The target was a Roadblock/LAMTOR2 domain-containing protein from Verrucomicrobiales, represented by a sequence that may cover only one of its domains: MGQVRDTAQKLYESNSLLGFAITSLEGEMVHNESFFSDEAAGQVIATMVGCVEQLAASGRTVKRLSVEMDDVIVIYTHITDRDRHGMFILSRSCPLDAAADAIAELAA

The site comprised a helical face, neighbouring strands and several loops. The starting design, an 83-residue minibinder, met it with its second and third helices and had this sequence: SLPERIAGLRRFVEGARSIQSAKDAFYGFVMQVSKDLVRRAMSLERAGAPQGEVDAAEQAVADFRASMRELHPVLQARVKALS

Folding the sequences together gives this model.
């Protein structure tokens, strides 16, 4: 949680983050700090992972995956620490490129 | 108090007459409270506060999120009713 907690704090402080959730690679909920239920957050993460993997199978590397849902933006990232999946829920009014860059550091 | 503020948000969302005002209230509340609670938890940890105090502040984050998970369907229902 340390590196993820630091990223989340940066995003909360910049009025960007509404919540986040983390699953194992197998889809088991690790941490749910969102307003989605565990089931709903897991389904969103699995869907975004499926999209990334399907494109990768066709030879296309996804650099950034964001989905606009209702009045929020959801960004998926791989989290290198302990090899996990992360979903970040952002305000539509946030500085998206800066938020996405901060989140992408978790995949480095 | 936070429980009273959450109850107030619930009543506001249930009675909102516009979709935008219901959404603004819900998302604004989520962001503002999360920012405050996480800032407090991180501040205590950085200051080397007793672990019990840090754990309590982290639990407050978790409890708030559980409350918001219960309230999110209320927002969805009101948005549907106003659609």
């Amino acid at each position: 949680m340390g590196q993820v907690r630091d990223t989340a704090q940066k995003l909360y402080e910049s009025n960007s983050l509404l919540g986040f959730a983390i699953t194992s690679l197998e889809g088991e909920m690790v941490h749910n700090e969102s307003f989605f239920s565990d089931e709903a957050a897991g389904q969103v993460i699995a869907t975004m992972v499926g999209c990334v993997e399907q494109l990768a199978a066709s030879g296309r590397t996804v650099k950034r995956l964001s989905v606009e849902m209702d009045d929020v933006i959801v960004i998926y990232t791989h989290i290198t620490d302990r090899d996990r999946h992360g979903m970040f829920i952002l305000s539509r009014s946030c500085p998206l490129d800066a938020a996405a860059d901060a989140i992408a550091e978790l995949a480095a | 108090s936070l429980p009273e503020r959450i109850a107030g948000l619930r009543r506001f969302v249930e009675g909102a007459r516009s979709i935008q005002s219901a959404k603004d209230a819900f998302y604004g509340f989520v962001m503002q409270v999360s920012k405050d609670l996480v800032r407090r938890a991180m501040s205590l940890e950085r200051a080397g506060a007793p672990q019990g105090e840090v754990d309590a502040a982290e639990q407050a984050v978790a409890d708030f999120r559980a409350s918001m998970r219960e309230l999110h369907p209320v927002l969805q229902a009101r948005v549907k009713a106003l659609s």

On the target, the helical face presented Arg5, Gln9, Tyr12 and Glu13, the strands Leu18 and Glu33, and the loops Phe35, Phe36, Asp70 and Asp71. All structures and outcomes described here were computed, and none was measured. Each candidate carried one change to the running best, initially the starting design, and was compared with it.

The first candidate changed histidine 72 to phenylalanine in the binder's third helix, and its affinity improved in silico over the starting design. Both rings rested against the target's Phe35 and Phe36. With the partners unchanged, the gain probably came from placing a less polar ring against this hydrophobic pair. Phe72 was carried forward.

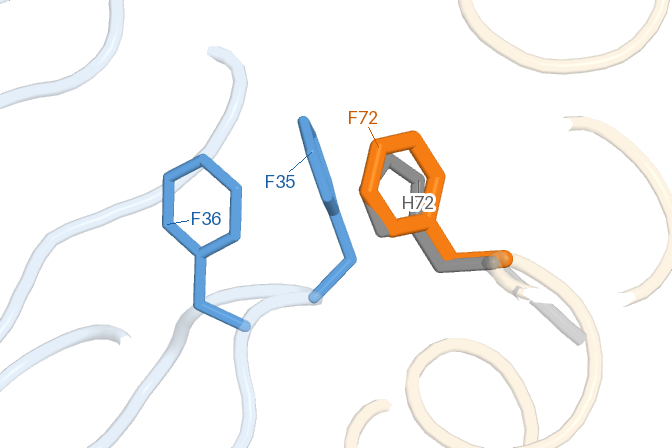
Histidine 72 to phenylalanine beside the target's Phe35 and Phe36, with the old side chain in gray, the new one in orange and target residues in blue. Only one of the repeated predictions is pictured each time, with dashes for its possible hydrogen bonds; the text follows the consensus of the predictions, so the two can differ.

With glutamate 58 changed to threonine, also in the third helix, the predicted association was far weaker than in the running best. Glu58 had formed a salt bridge with the target's Arg5, whereas the short, neutral threonine made no lasting contact. That loss alone did not establish why the drop was so large. Glu58 was retained.

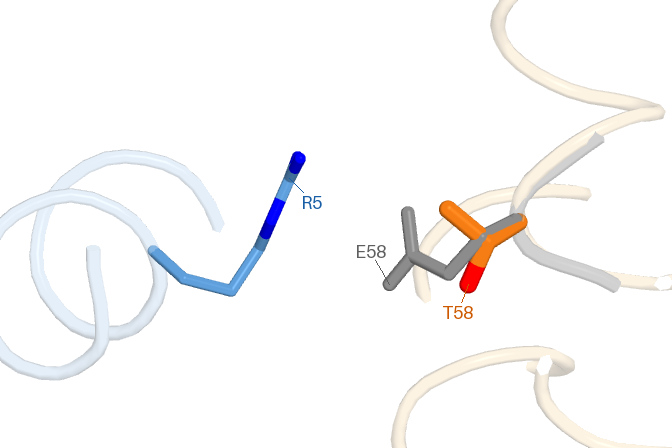
Glutamate 58 to threonine, shown with the target's Arg5.

For binding, changing lysine 23 to arginine in the second helix was predicted to be beneficial. Lysine had paired with the target's Asp71 alone, while arginine formed salt bridges with both Asp70 and Asp71. Its broad guanidinium group, which offers several hydrogen-bond donors, appeared better suited to adjacent carboxylates. The binder's Met31 and Val38 also gained packing contacts, and this candidate became the running best.

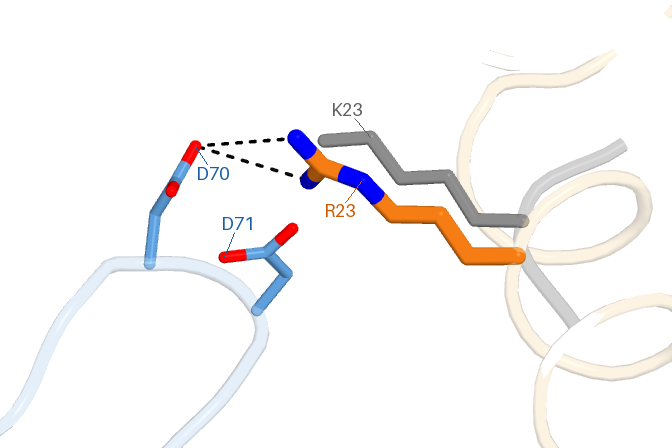
Lysine 23 to arginine, shown with the target's Asp70 and Asp71.

When methionine 31 was changed to lysine in the same helix, computed affinity declined. Methionine had lain against the target's Asn15, Ser16, Leu17 and Leu18. Lysine kept Asn15 and Leu18 and added a hydrogen bond to the target's Ser91, which probably did not repay the lost packing and the cost of bringing a charge near leucine side chains. Met31 stayed.

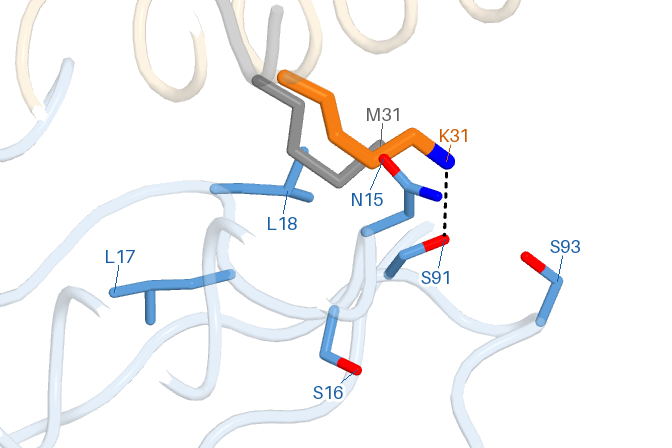
Methionine 31 to lysine, shown with the target's Asn15, Ser16, Leu17, Leu18 and Ser91.

Changing valine 38 to histidine, further along that helix, gave a weaker modelled interaction than the running best. Valine had nestled against the target's Arg5, Gln9 and Tyr12, of which histidine kept the latter two. The binder's Glu45 gained a salt bridge to Arg5, but its Met31, Met42 and Arg46 each lost a contact. The larger, polar ring may have unsettled its surroundings, and valine was kept.

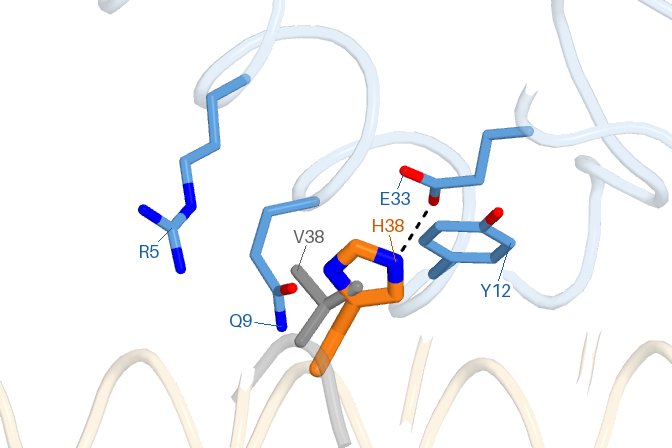
Valine 38 to histidine, shown with the target's Arg5, Gln9 and Tyr12.

The change of arginine 69 to glutamine in the third helix was neutral for predicted binding. Arginine had hydrogen-bonded to the target backbone at Asn32 and Ser34, and glutamine did so at Ser34 and Phe36. Both lay against the target's Phe35 and Phe36. Backbone groups can pair with a neutral amide, so the charge seemed dispensable, but without a gain the running best stood.

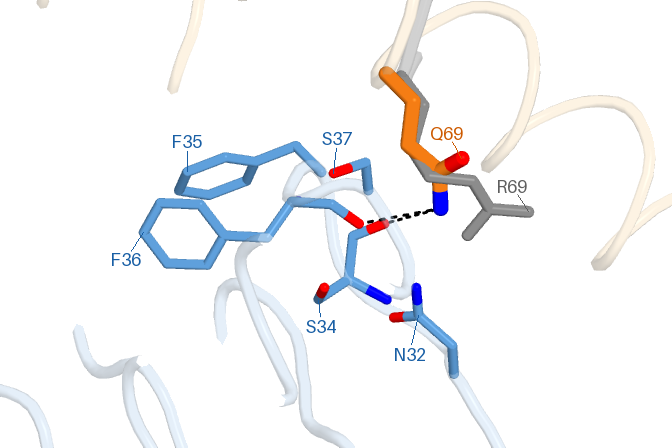
Arginine 69 to glutamine, shown with the target's Asn32, Ser34, Phe35 and Phe36.

In silico, the candidate changing arginine 39 to lysine had lower affinity than the running best. From the second helix, arginine had formed a salt bridge with the target's Glu13, whereas lysine only grazed Gln9 and Glu13. The binder's nearby Val38 and Arg46 lost contacts too. Since the charge was conserved, arginine's reach and geometry probably mattered, and it was retained.

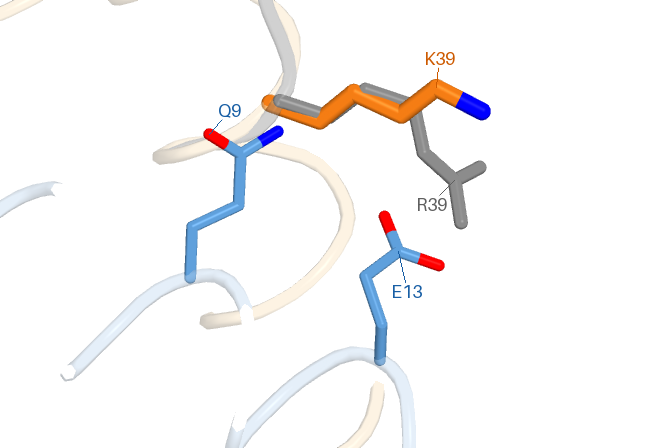
Arginine 39 to lysine, shown with the target's Gln9 and Glu13.

After tyrosine 27 was changed to asparagine in the second helix, the complex was predicted to be much weaker. Tyrosine had packed against the target's Leu18, Phe35, Asp71 and Val72 while hydrogen-bonding to Asp71. Asparagine preserved a hydrogen bond to Asp71 but packed only against Leu18. The small amide apparently could not replace a ring spanning this largely hydrophobic patch, and the change was discarded.

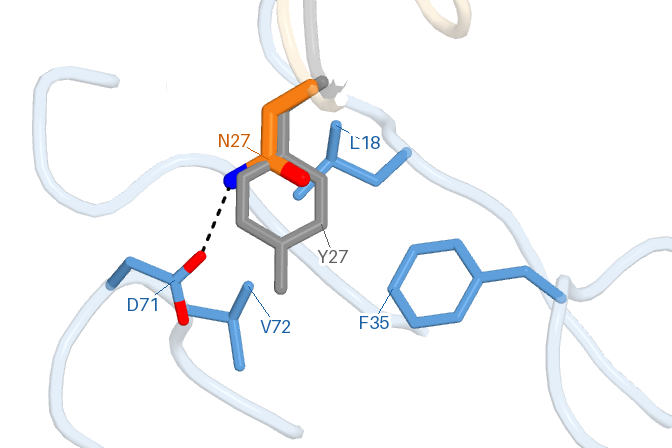
Tyrosine 27 to asparagine, shown with the target's Leu18, Phe35, Asp71 and Val72.

Changing arginine 23 to methionine was highly detrimental to computed binding. Methionine still lay against the target's Asp71, but the salt bridges to Asp70 and Asp71 were gone. Together with the earlier lysine, this suggested that the acidic loop called for a positive charge, which a long neutral chain could not supply. Arg23 remained.

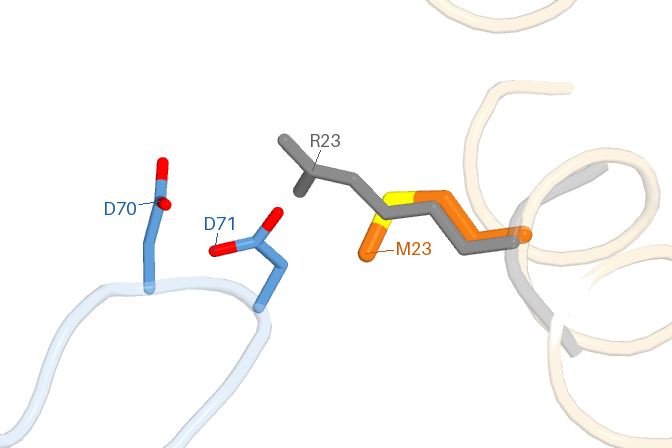
Arginine 23 to methionine, shown with the target's Asp70 and Asp71.

With valine 61 changed to aspartate in the third helix, modelled affinity was on par with the running best. Valine had touched the target's Glu33, and aspartate placed a like charge close to it. The binder's Arg65, however, gained a salt bridge to that glutamate, which may have offset the repulsion. The change was not adopted.

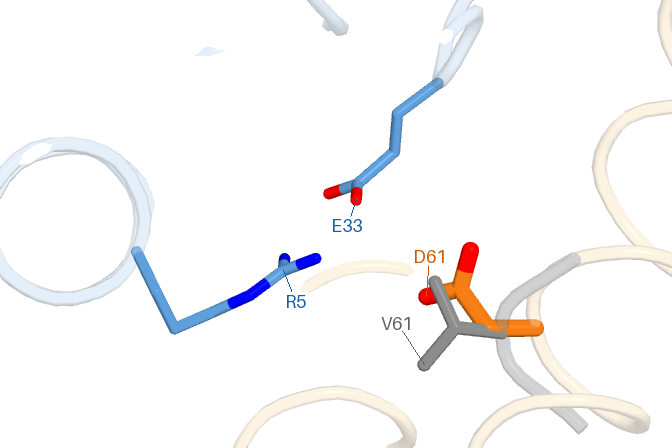
Valine 61 to aspartate, shown with the target's Arg5 and Glu33.

In the candidate changing tyrosine 27 to isoleucine, the predicted hold on the target was far weaker than in the running best. Isoleucine reached only the target's Leu18, giving up Phe35, Val72 and Asp71, and the binder's Arg23 lost its salt bridge to Asp71. Neither a small polar residue nor an aliphatic one had substituted for tyrosine, which pointed to the length and breadth of its ring. Tyr27 was kept.

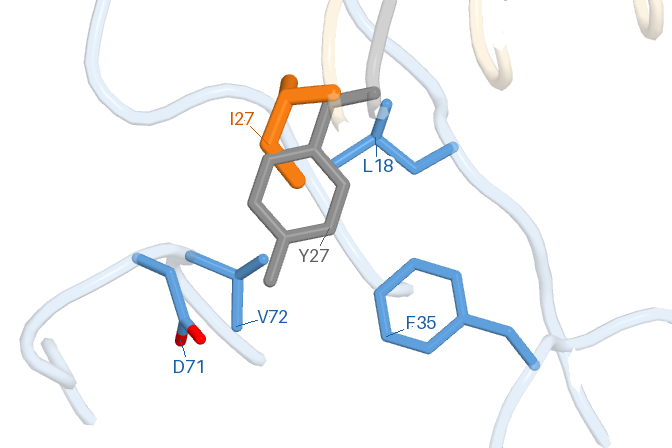
Tyrosine 27 to isoleucine, shown with the target's Leu18, Phe35, Asp71 and Val72.

Binding was predicted to benefit from changing arginine 65 to tyrosine in the third helix. Like arginine, tyrosine hydrogen-bonded to the target's Tyr12 and to the backbone of Leu18. It gave up a backbone hydrogen bond to the target's Glu33, but extended its packing from Glu33 alone to Leu18, Gly19 and Ser34 as well. The flat ring probably covered this surface more fully, outweighing contacts lost by the binder's Met31 and Val38. Tyr65 joined Arg23 and Phe72 in the running best.

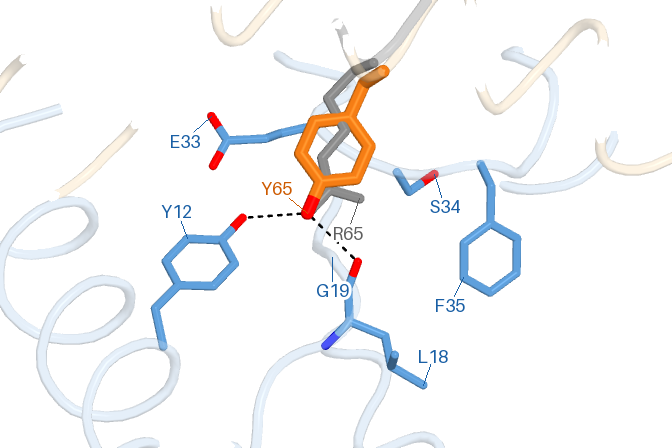
Arginine 65 to tyrosine, shown with the target's Tyr12, Leu18, Gly19, Glu33 and Ser34.

Changing arginine 46 to asparagine in the second helix left computed affinity about level with the running best. Arginine had hydrogen-bonded to the target's Gln9, while the shorter asparagine found no stable partner. That hydrogen bond seemed to contribute little, perhaps because water could replace it. Arg46 stayed in place.

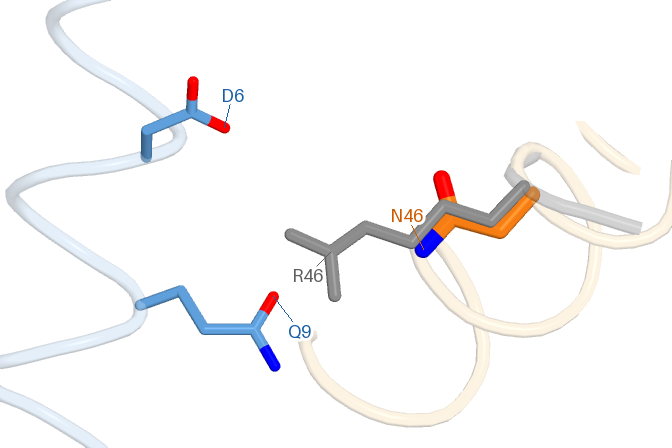
Arginine 46 to asparagine, shown with the target's Asp6 and Gln9.

With phenylalanine 72 changed to tyrosine, the modelled interaction was about as strong as in the running best. Both residues packed against the target's Phe35 and Phe36, and the added hydroxyl made no hydrogen bond to the target. The six-membered ring that they share, and that histidine lacks, was the likely useful feature. Phe72 was retained.

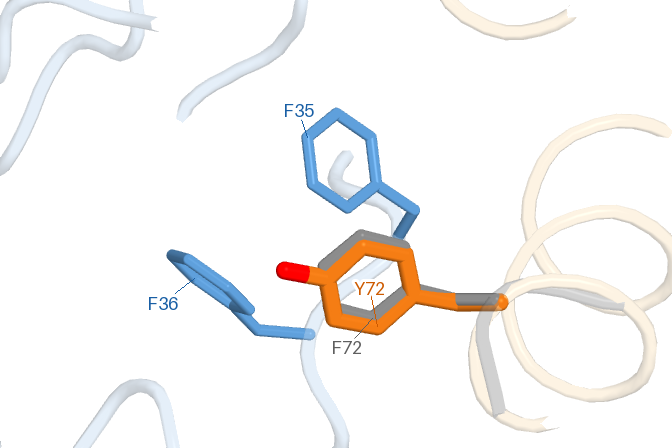
Phenylalanine 72 to tyrosine, shown with the target's Phe35 and Phe36.

The change of glutamate 58 to threonine, repeated on the current running best, was predicted to be neutral for binding. The salt bridge to the target's Arg5 disappeared as before, this time without the large penalty. The binder had since acquired Arg23 and Tyr65, which may have made it more tolerant, but the contacts at position 58 did not explain the difference. Glu58 stayed.

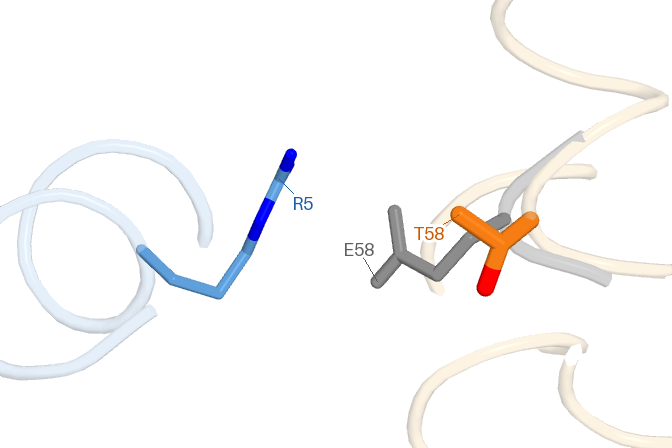
Glutamate 58 to threonine in the Tyr65-containing binder, shown with the target's Arg5.

In silico, changing arginine 69 to lysine gave an affinity comparable to that of the running best. Lysine reproduced the hydrogen bonds to the target backbone at Asn32 and Ser34, kept the packing against Phe35 and Phe36, and also touched Asn32. As with glutamine, a long side chain ending in a hydrogen-bond donor seemed sufficient. The running best was unchanged.

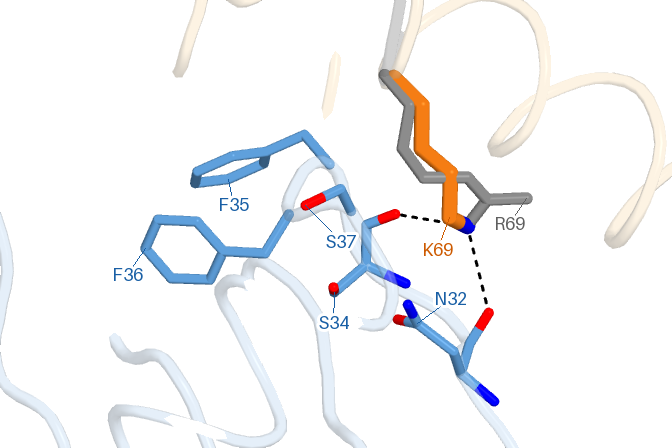
Arginine 69 to lysine, shown with the target's Asn32, Ser34, Phe35 and Phe36.

When glutamate 58 was changed to glutamine, the predicted association was about as strong as in the running best. Glutamine, similar in size but uncharged, lost the salt bridge to the target's Arg5 and formed no persistent contact in its place. This agreed with the second threonine result in suggesting that the ion pair was dispensable in this background. The change was not carried forward.

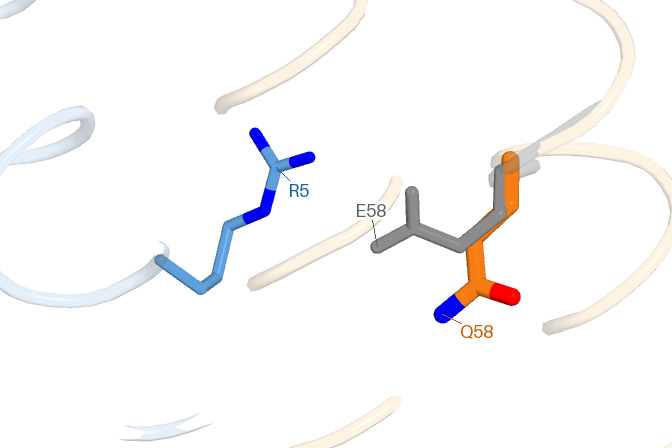
Glutamate 58 to glutamine, shown with the target's Arg5.

The best design overall thus combined histidine 72 to phenylalanine, lysine 23 to arginine and arginine 65 to tyrosine. It was predicted to bind far better than the starting design, with a confidently modelled interface, and its sequence was: SLPERIAGLRRFVEGARSIQSARDAFYGFVMQVSKDLVRRAMSLERAGAPQGEVDAAEQAVADFYASMRELFPVLQARVKALS

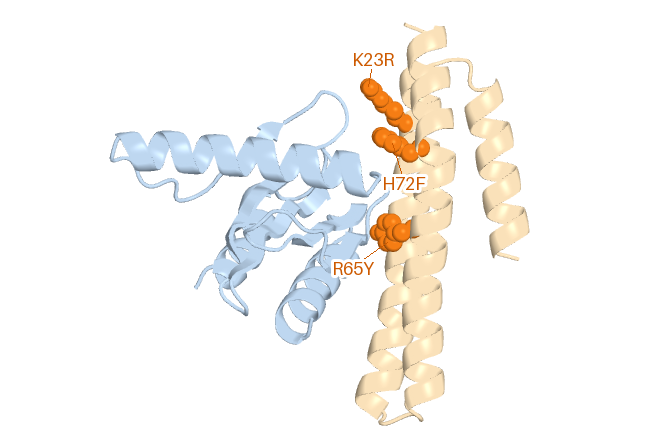
The whole final complex, with the target in pale blue, the binder in pale orange and the side chains that differ from the start as orange spheres.

Taken together, the predictions favored a binder that covered the target's hydrophobic surfaces with aromatic rings and met two of its acidic spots with arginine. They depended most clearly on the binder's Tyr27, spanning the target's Leu18, Phe35 and Val72, and on its Arg23, paired with the target's Asp70 and Asp71. They also favored tyrosine at binder position 65, combining packing with hydrogen bonds, phenylalanine or tyrosine at 72 against the target's two phenylalanines, and arginine at 39 opposite the target's Glu13.

Among the other binder positions, 69 accepted each long hydrogen-bond donor tried, 46 and 61 each tolerated a substitution, and glutamate at 58 appeared dispensable only in the later background. The changes to avoid, on these predictions, were a smaller, non-aromatic residue at 27, loss of the positive charge at 23, lysine in place of Arg39, and charged or bulkier polar replacements for the nonpolar Met31 and Val38.